How does a small helical protein grip a surface that mixes greasy side chains, acidic groups and exposed loop backbone? Each asks for different chemistry, and all lie close together at this site on the enamine deaminase RidA from Planctomycetota.

The target sequence: MKSGLTVAMNGKFMTSPQICRIGDSPRWADIVIYQGIARWVEVASDLSAPAATQIRQVLQQIDATLDQIGSSRESLLQIIIHLADLADAAELNQQWDQWVPPGHAPVRACVQSGLGSGCKVEMIIEAAVS

The starting minibinder, 65 residues long: DLELLDHFQALFDSGRMGSEYFRAFERFAQDNVKKSETIRERALALMRKNGFEKHAERLLEKYRQ

Folding the sequences together gives this model.
């Protein structure tokens, strides 16, 4: 049998996708990478800070995670944003619009959600990893 | 900051602790382990009580450095 991938992909095709799990907690992974897509969640390092600071921290933390996994803002696929209070959406959008690279906006949803103690913003991220 | 620690305490106590919050908690504990005995001891207690002994050992290793 011959496929469009040919023998260079070999008859064994050793590239059966492996799930990469980063983190060492028994209850959750910090980052999961599967089939070229990374998935993770960010909340601010300082849950006692006001919303504007938490939003800035989350965006900075996304940048750090993208760098860690060899990705970039241009490779973001989807971000789901949970705000504890939708009144913070204007501040979110002000920072977001400066942060998103022109022409490379991810799919986005922004909803109000019951968040953990002190948390004013949470982002659930998918990004392509090359 | 003891206010931030109280937020982490509440997350553990309510069952709302998750990967995103725990990453923030561990970062906070690591950054403060040498600066505050209160934060160090409470973070260690939270880690041990909730089954994160490996993380507690790493925190102590950083303290001894």
């Amino acid at each position: 049998m011959k496929s469009g991938l040919t023998v260079a992909m070999n008859g064994k095709f050793m590239t059966s996708p492996q799930i990469c799990r980063i983190g060492d907690s028994p209850r959750w992974a910090d980052i999961v990478i599967y089939q070229g897509i990374a998935r993770w969640v960010e909340v601010a390092s300082d849950l006692s800070a006001p919303a504007a600071t938490q939003i800035r921290q989350v965006l900075q933390q996304i940048d750090a995670t993208l760098d860690q996994i060899g990705s970039s803002r241009e490779s973001l696929l989807q971000i789901i944003i949970h705000l504890a209070d939708l009144a913070d959406a204007a501040e979110l959008n002000q920072q977001w619009d400066q942060w998103v690279p022109p022409g490379h906006a991810p799919v986005r949803a922004c909803v109000q959600s019951g968040l953990g103690s002190g948390c004013k913003v949470e982002m659930i991220i998918e990004a392509a990893v090359s | 900051d003891l206010e931030l620690l109280d937020h982490f305490q509440a997350l553990f106590d309510s069952g709302r602790m998750g990967s995103e919050y725990f990453r923030a908690f561990e970062r906070f504990a690591q950054d403060n382990v040498k600066k505050s005995e209160t934060i160090r001891e409470r973070a260690l207690a939270l880690m041990r009580k909730n089954g994160f002994e490996k993380h507690a050992e790493r925190l102590l290793e950083k303290y001894r450095q």

Every structure and binding effect described here is computed, and none is measured. Each mutant is built on, and compared with, the best design so far, which we call the working design.

## E20W

Q: Might E20W be expected to bind the target more poorly?

A: Yes, far poorer binding is expected. The binder's E20, in helix 2, rests against target V41 and V43, near the like charge of target E122. Tryptophan removes that charge, but no reliable binding arrangement emerges, perhaps because the ring is too large.

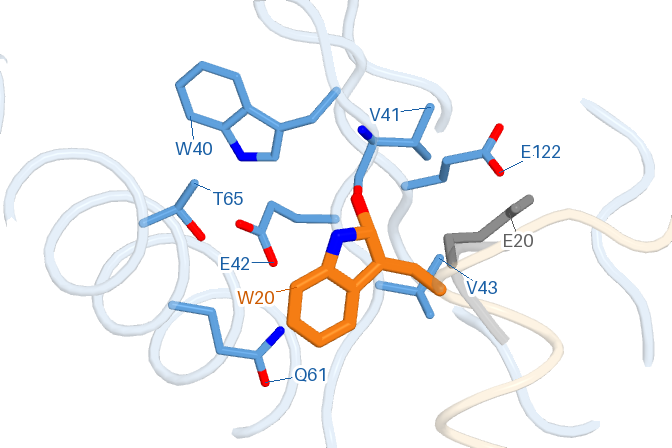
E20W is shown with the old side chain in gray, the new in orange, and target residues including V41, V43 and E122 in blue. These views use one predicted model apiece and draw its polar contacts as dashes; the text counts only contacts that most of the models share.

## S19V

Q: How would you summarise the binding consequence of S19V?

A: Reduced binding is predicted. The binder's S19, also in helix 2, lies against target W28. The valine mutant cannot be placed with confidence; its branched side chain may fit less easily than a small, polar serine.

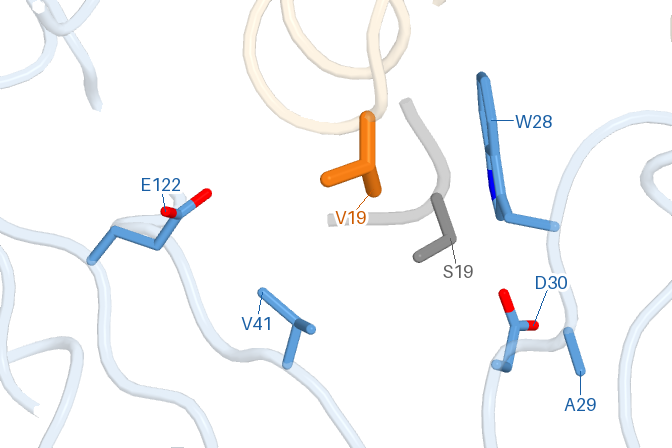
S19V is shown with target W28, A29, D30, V41 and E122.

## S19W and R23K

Q: Is binding worse or better with S19W and R23K together?

A: Far worse, by prediction. Besides enlarging position 19, this replaces the binder's R23, which touches target D30, hydrogen bonds to the V41 backbone and forms a salt bridge with E42. Lysine keeps the charge but lacks arginine's broad hydrogen-bonding head. The new contacts are uncertain, and neither substitution can be blamed alone.

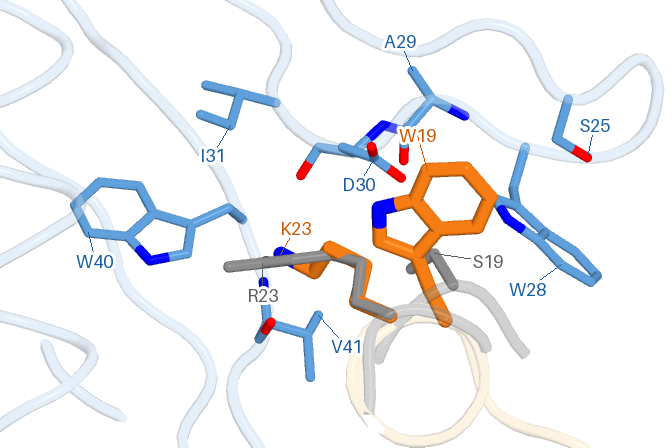
The S19W, R23K mutant is laid onto the earlier design's pose, near target W28, D30 and V41.

## R16L and H55R

Q: Should we expect R16L with H55R to weaken binding?

A: No, predicted binding is similar. In a binder loop, R16 hydrogen bonds to the backbone of target G114, whereas leucine only grazes target G116. In helix 4, H55R exchanges a hydrogen bond to target D24 for salt bridges with D24 and D30. Loss and gain may cancel, and neither substitution is kept.

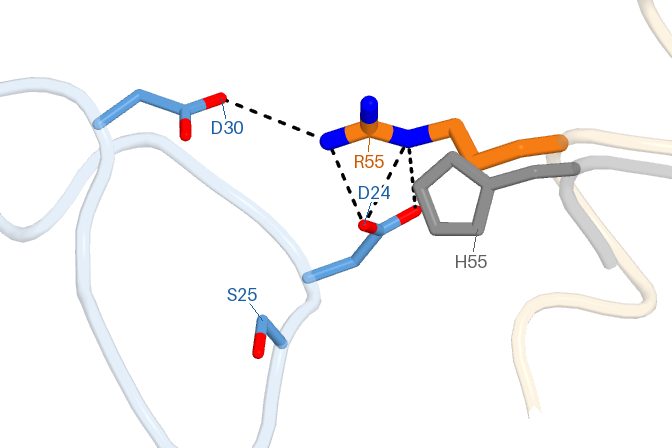
H55R is shown with target D24, S25 and D30.

## E20H

Q: What, in brief, does E20H do to binding?

A: It greatly reduces predicted binding. Glutamate's contacts with target V41 and V43 give way to an unresolved interface. Histidine and tryptophan both bring rigid rings, which suggests that space here is limited.

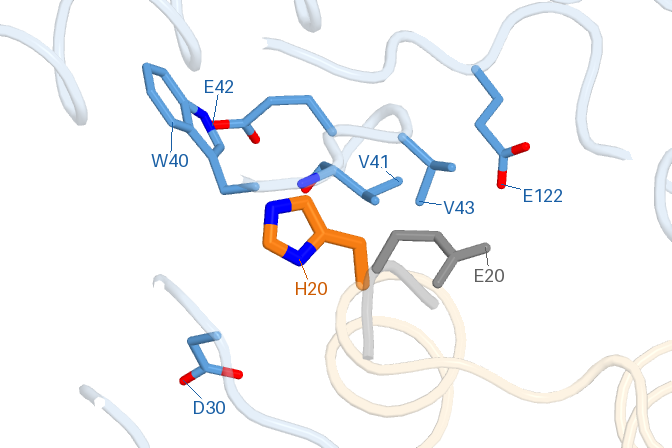
E20H is shown among target residues including V41, E42, V43 and E122.

## M17D

Q: Is binding worse or better with M17D?

A: Worse, as modelled. The binder's loop residue M17 only brushes target W28, and the mutant has no dependable placement. Aspartate may be a poor neighbour for an aromatic ring, but so faint a contact explains little.

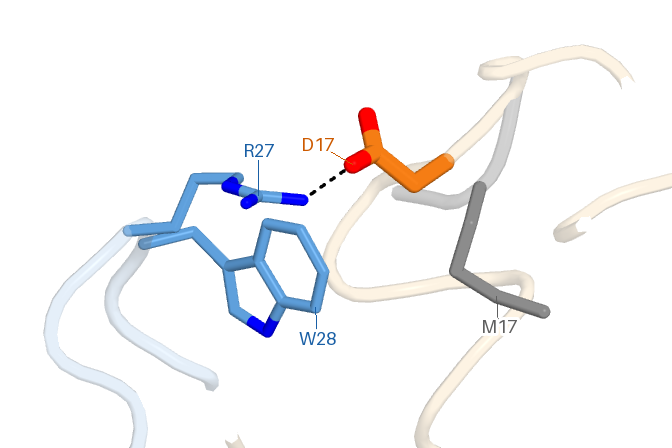
M17D is shown beside target R27 and W28.

## G18V

Q: Might G18V bind more poorly?

A: Yes, much poorer binding is expected. The binder's G18 scarcely reaches target W28, yet with valine the complex becomes uncertain. Glycine permits backbone angles that valine resists, so the loop leading into helix 2 may depend on it.

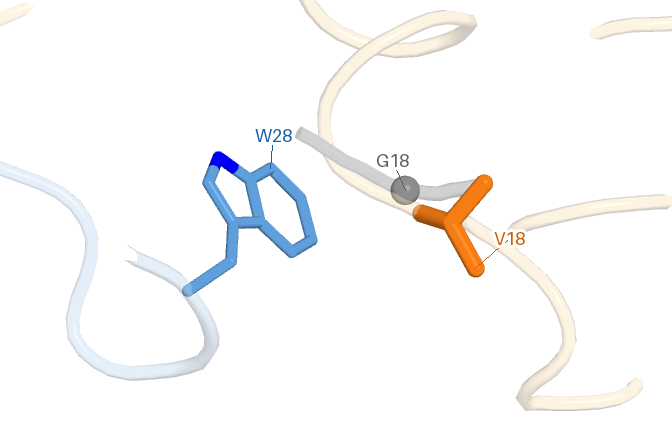
G18V is shown beside target W28.

## L4A and S19R

Q: How would you sum up the effect of L4A with S19R?

A: Predicted binding falls sharply. The binder's L4, in helix 1, leans on target D46 and L47, while its S19 meets target W28. Alanine offers less surface and arginine demands more room; with no clear bound structure, either could be responsible. The start remains our working design.

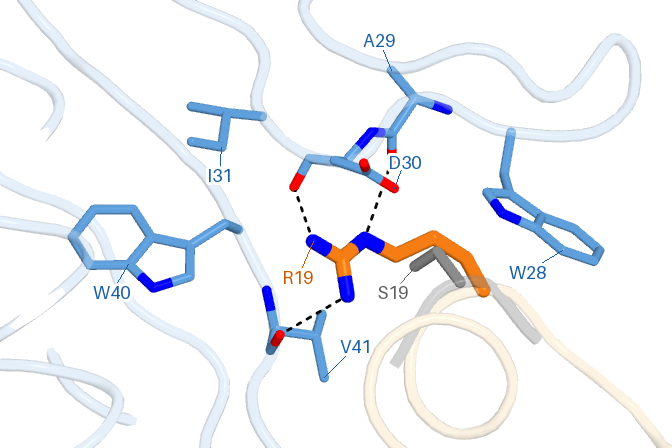
S19R is shown with target residues including W28, D30 and W40.

## L11I

Q: Is binding worse or better with L11I?

A: Better, by prediction. In binder helix 1, leucine touches target G116, while isoleucine reaches both G116 and S117. The binder's R16 also gains contact with target L115. Branching closer to the backbone seems to suit this glycine-rich target loop, and L11I enters the working design.

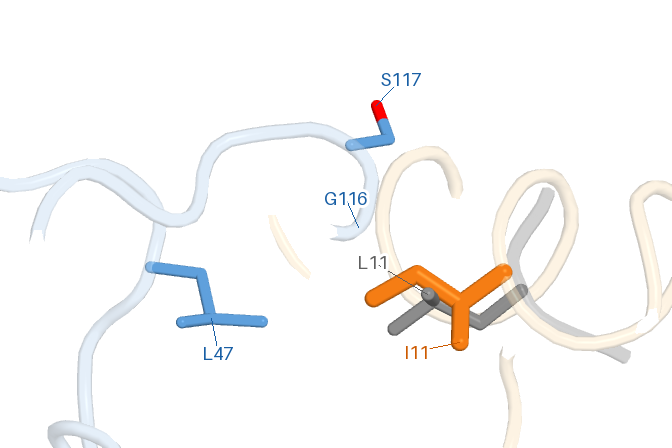
L11I is shown with target L47, G116 and S117.

## D1S and L4Q

Q: Would you expect poorer binding from D1S with L4Q?

A: No, computed binding is about the same. Binder position 1 skims target S48 either way. At position 4, glutamine trades leucine's contact with target L47 for contact with D46 and a hydrogen bond to the S45 backbone. Elsewhere, binder R23 and R27 gain polar links to target T65 and E42, while binder Y21 leaves target L47. These exchanges apparently balance, and the pair is not kept.

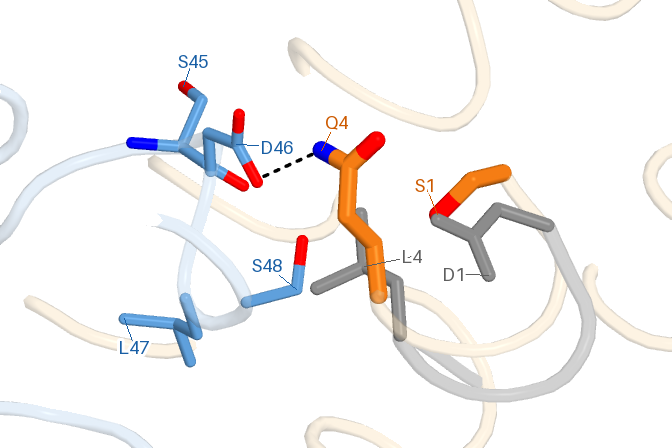
L4Q and D1S are shown with target S45, D46, L47 and S48.

## Y21I and R58K

Q: What is the binding consequence of Y21I with R58K?

A: Greatly reduced binding is predicted. The binder's Y21, in helix 2, nestles among target V43, L47, G116 and C119 and hydrogen bonds to the G116 backbone. Its R58, in helix 4, forms a salt bridge with target D24. Both replacements have shorter reach, but the mutant's interface is unresolved and their effects cannot be separated.

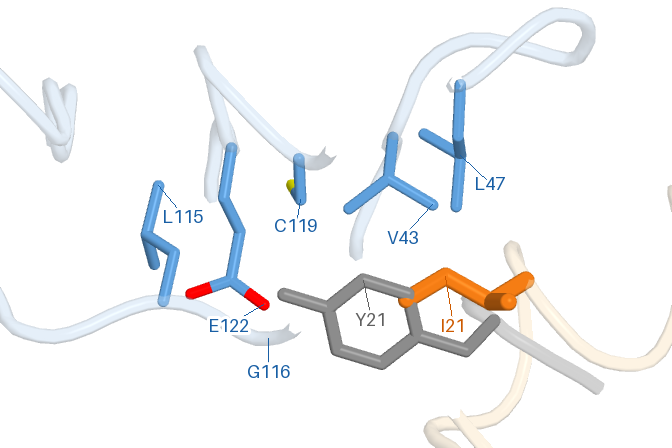
Y21I is shown with target residues including V43, L47, G116 and C119.

## H7R

Q: Does H7R make binding worse or better?

A: Worse, in the prediction. Arginine, in binder helix 1, retains histidine's hydrogen bond to target S117 and its contacts with L47 and G118, but loses S48. Binder R16 also parts from target L115. The compact ring may fit between these target loops better than a long, flexible chain.

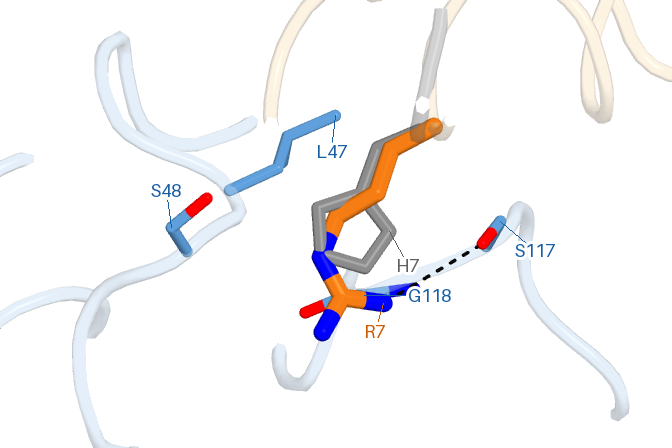
H7R is shown with target L47, S48, S117 and G118.

## Y21F

Q: Might Y21F be expected to bind more poorly?

A: Yes, far poorer binding is expected. Phenylalanine keeps the ring but lacks the hydroxyl through which tyrosine can bond to the backbone of target G116. No trustworthy complex results, so we infer that this hydrogen bond helps to seat the binder.

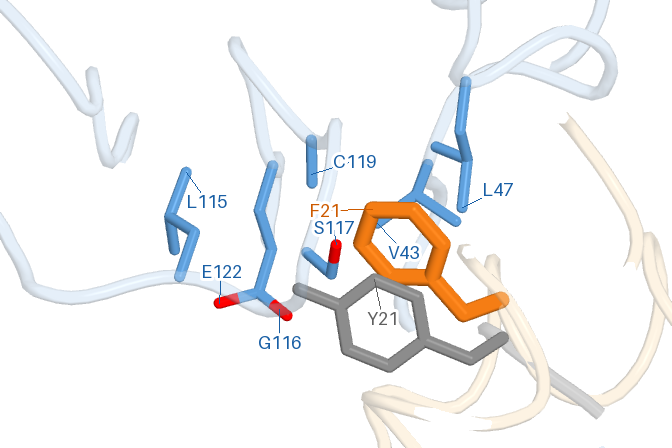
The Y21F mutant is laid onto the earlier design's pose, near target V43, L47, G116 and C119.

## E20A

Q: How would you summarise the effect of E20A?

A: Enhanced binding is predicted. Alanine keeps glutamate's contacts with target V41, E42 and V43 without placing a negative charge near E122, and binder S19 gains a hydrogen bond to target D30. Tryptophan and histidine also remove the charge, so the benefit probably requires a small side chain as well. E20A joins L11I in the working design.

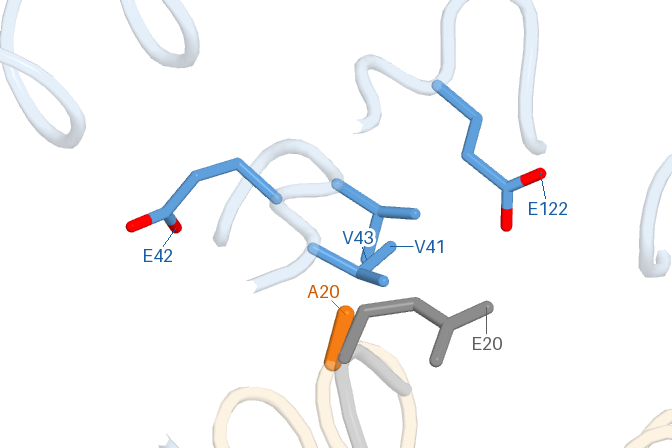
E20A is shown with target V41, E42, V43 and E122.

## A24F

Q: Is binding worse or better with A24F?

A: Far worse, as computed. The binder's A24, in helix 2, lightly touches target A44 and S45, and phenylalanine leaves the binder without a convincing placement. Crowding is a plausible cause, since a light contact need not mean room for a ring.

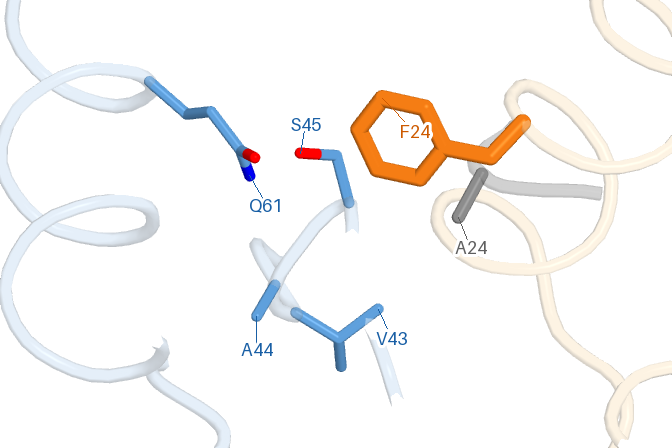
A24F is shown with target V43, A44, S45 and Q61.

## D1S and L4N

Q: Should we expect D1S with L4N to bind more poorly?

A: No, it is predicted to bind better. Binder position 1 goes from no stable contact to grazing target S48. At position 4, leucine rests on target D46 and L47; asparagine still touches D46 and hydrogen bonds to the backbones of S45 and L47. Binder R23 and R27 again gain links to target T65 and E42, though polar bonds to target D30 are lost.

Comparison with the D1S, L4Q mutant suggests that the shorter amide matches this loop better, but E20A is now present too, so L4N is not isolated. Both substitutions are carried forward.

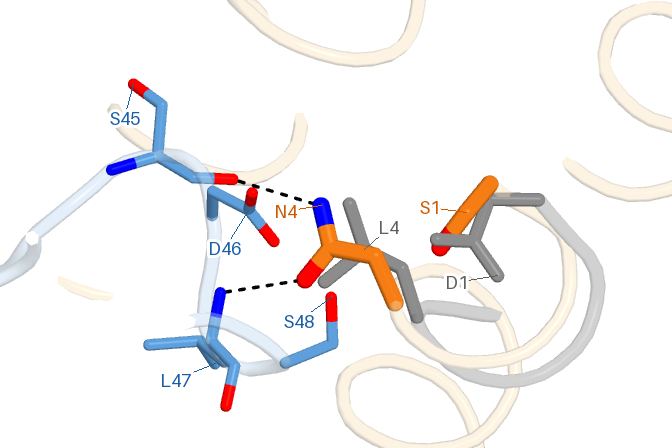
L4N and D1S are shown with target S45, D46, L47 and S48.

## Y21I

Q: What does Y21I alone do to binding?

A: It reduces predicted binding. Isoleucine still touches target V43 but loses G116, C119 and the backbone hydrogen bond. Binder R16 shifts from target G114 to L115 and E122, apparently without making up the loss. As with phenylalanine, tyrosine's reach and hydroxyl seem to be missed.

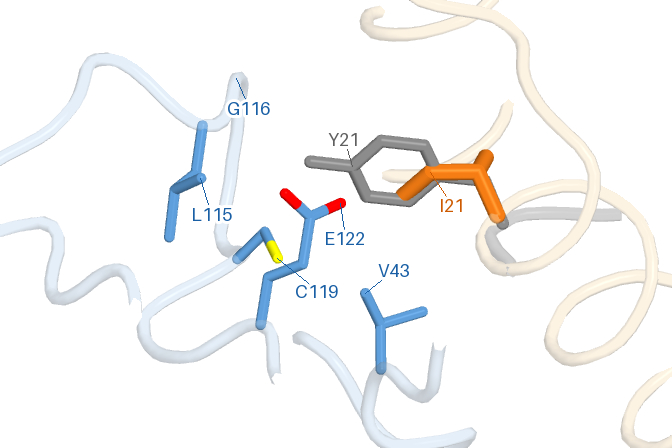
Y21I is shown with target V43, L115, G116, C119 and E122.

## M17W

Q: Is binding worse or better with M17W?

A: Worse, by prediction. Methionine and tryptophan both lie against target W28, but the mutant loses the hydrogen bond from binder R16 to the backbone of target G114. The larger residue may disturb the binder's loop, and methionine stays.

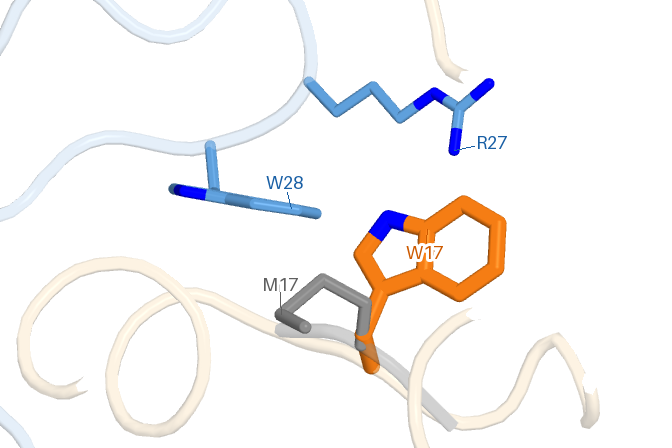
M17W is shown beside target R27 and W28.

## What the target asks for

The best design overall carries D1S, L4N, L11I and E20A. It is predicted to bind far better than the start, with a confidently modelled interface.

Its sequence: SLENLDHFQAIFDSGRMGSAYFRAFERFAQDNVKKSETIRERALALMRKNGFEKHAERLLEKYRQ

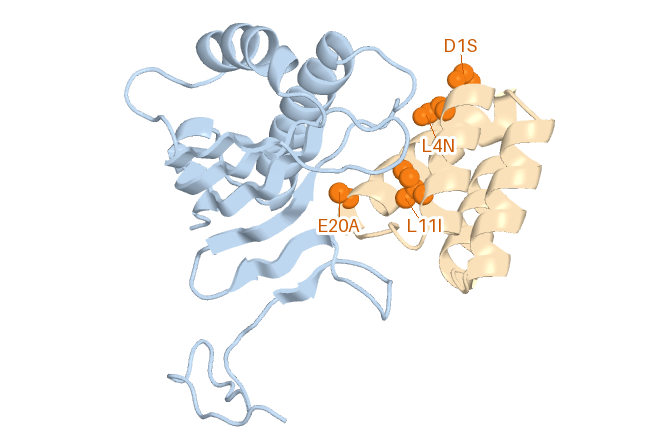
The whole final complex shows the target in pale blue, the binder in pale orange, and side chains that differ from the start as orange spheres.

Along binder helix 1, the predictions favor a close match to the target's loops: asparagine at 4 for backbone hydrogen bonds (tested with serine at 1), histidine at 7 and isoleucine at 11. In helix 2, they favor a small, uncharged residue at 20 and tyrosine at 21, bonded to the backbone of target G116.

Around this core, binder M17, S19, F22 and F52 surround target W28. Binder R23 and R27 pair with target E42, and binder K54 and R58 with target D24, although none of these charges is tested alone.

The predictions disfavor rings at binder positions 20 and 24, larger residues at 18 and 19, aspartate or tryptophan at 17, arginine at 7, and loss of the tyrosine at 21. Overall, they favor a snug fit and hydrogen bonds to exposed backbone, with negative charge kept away from target E122.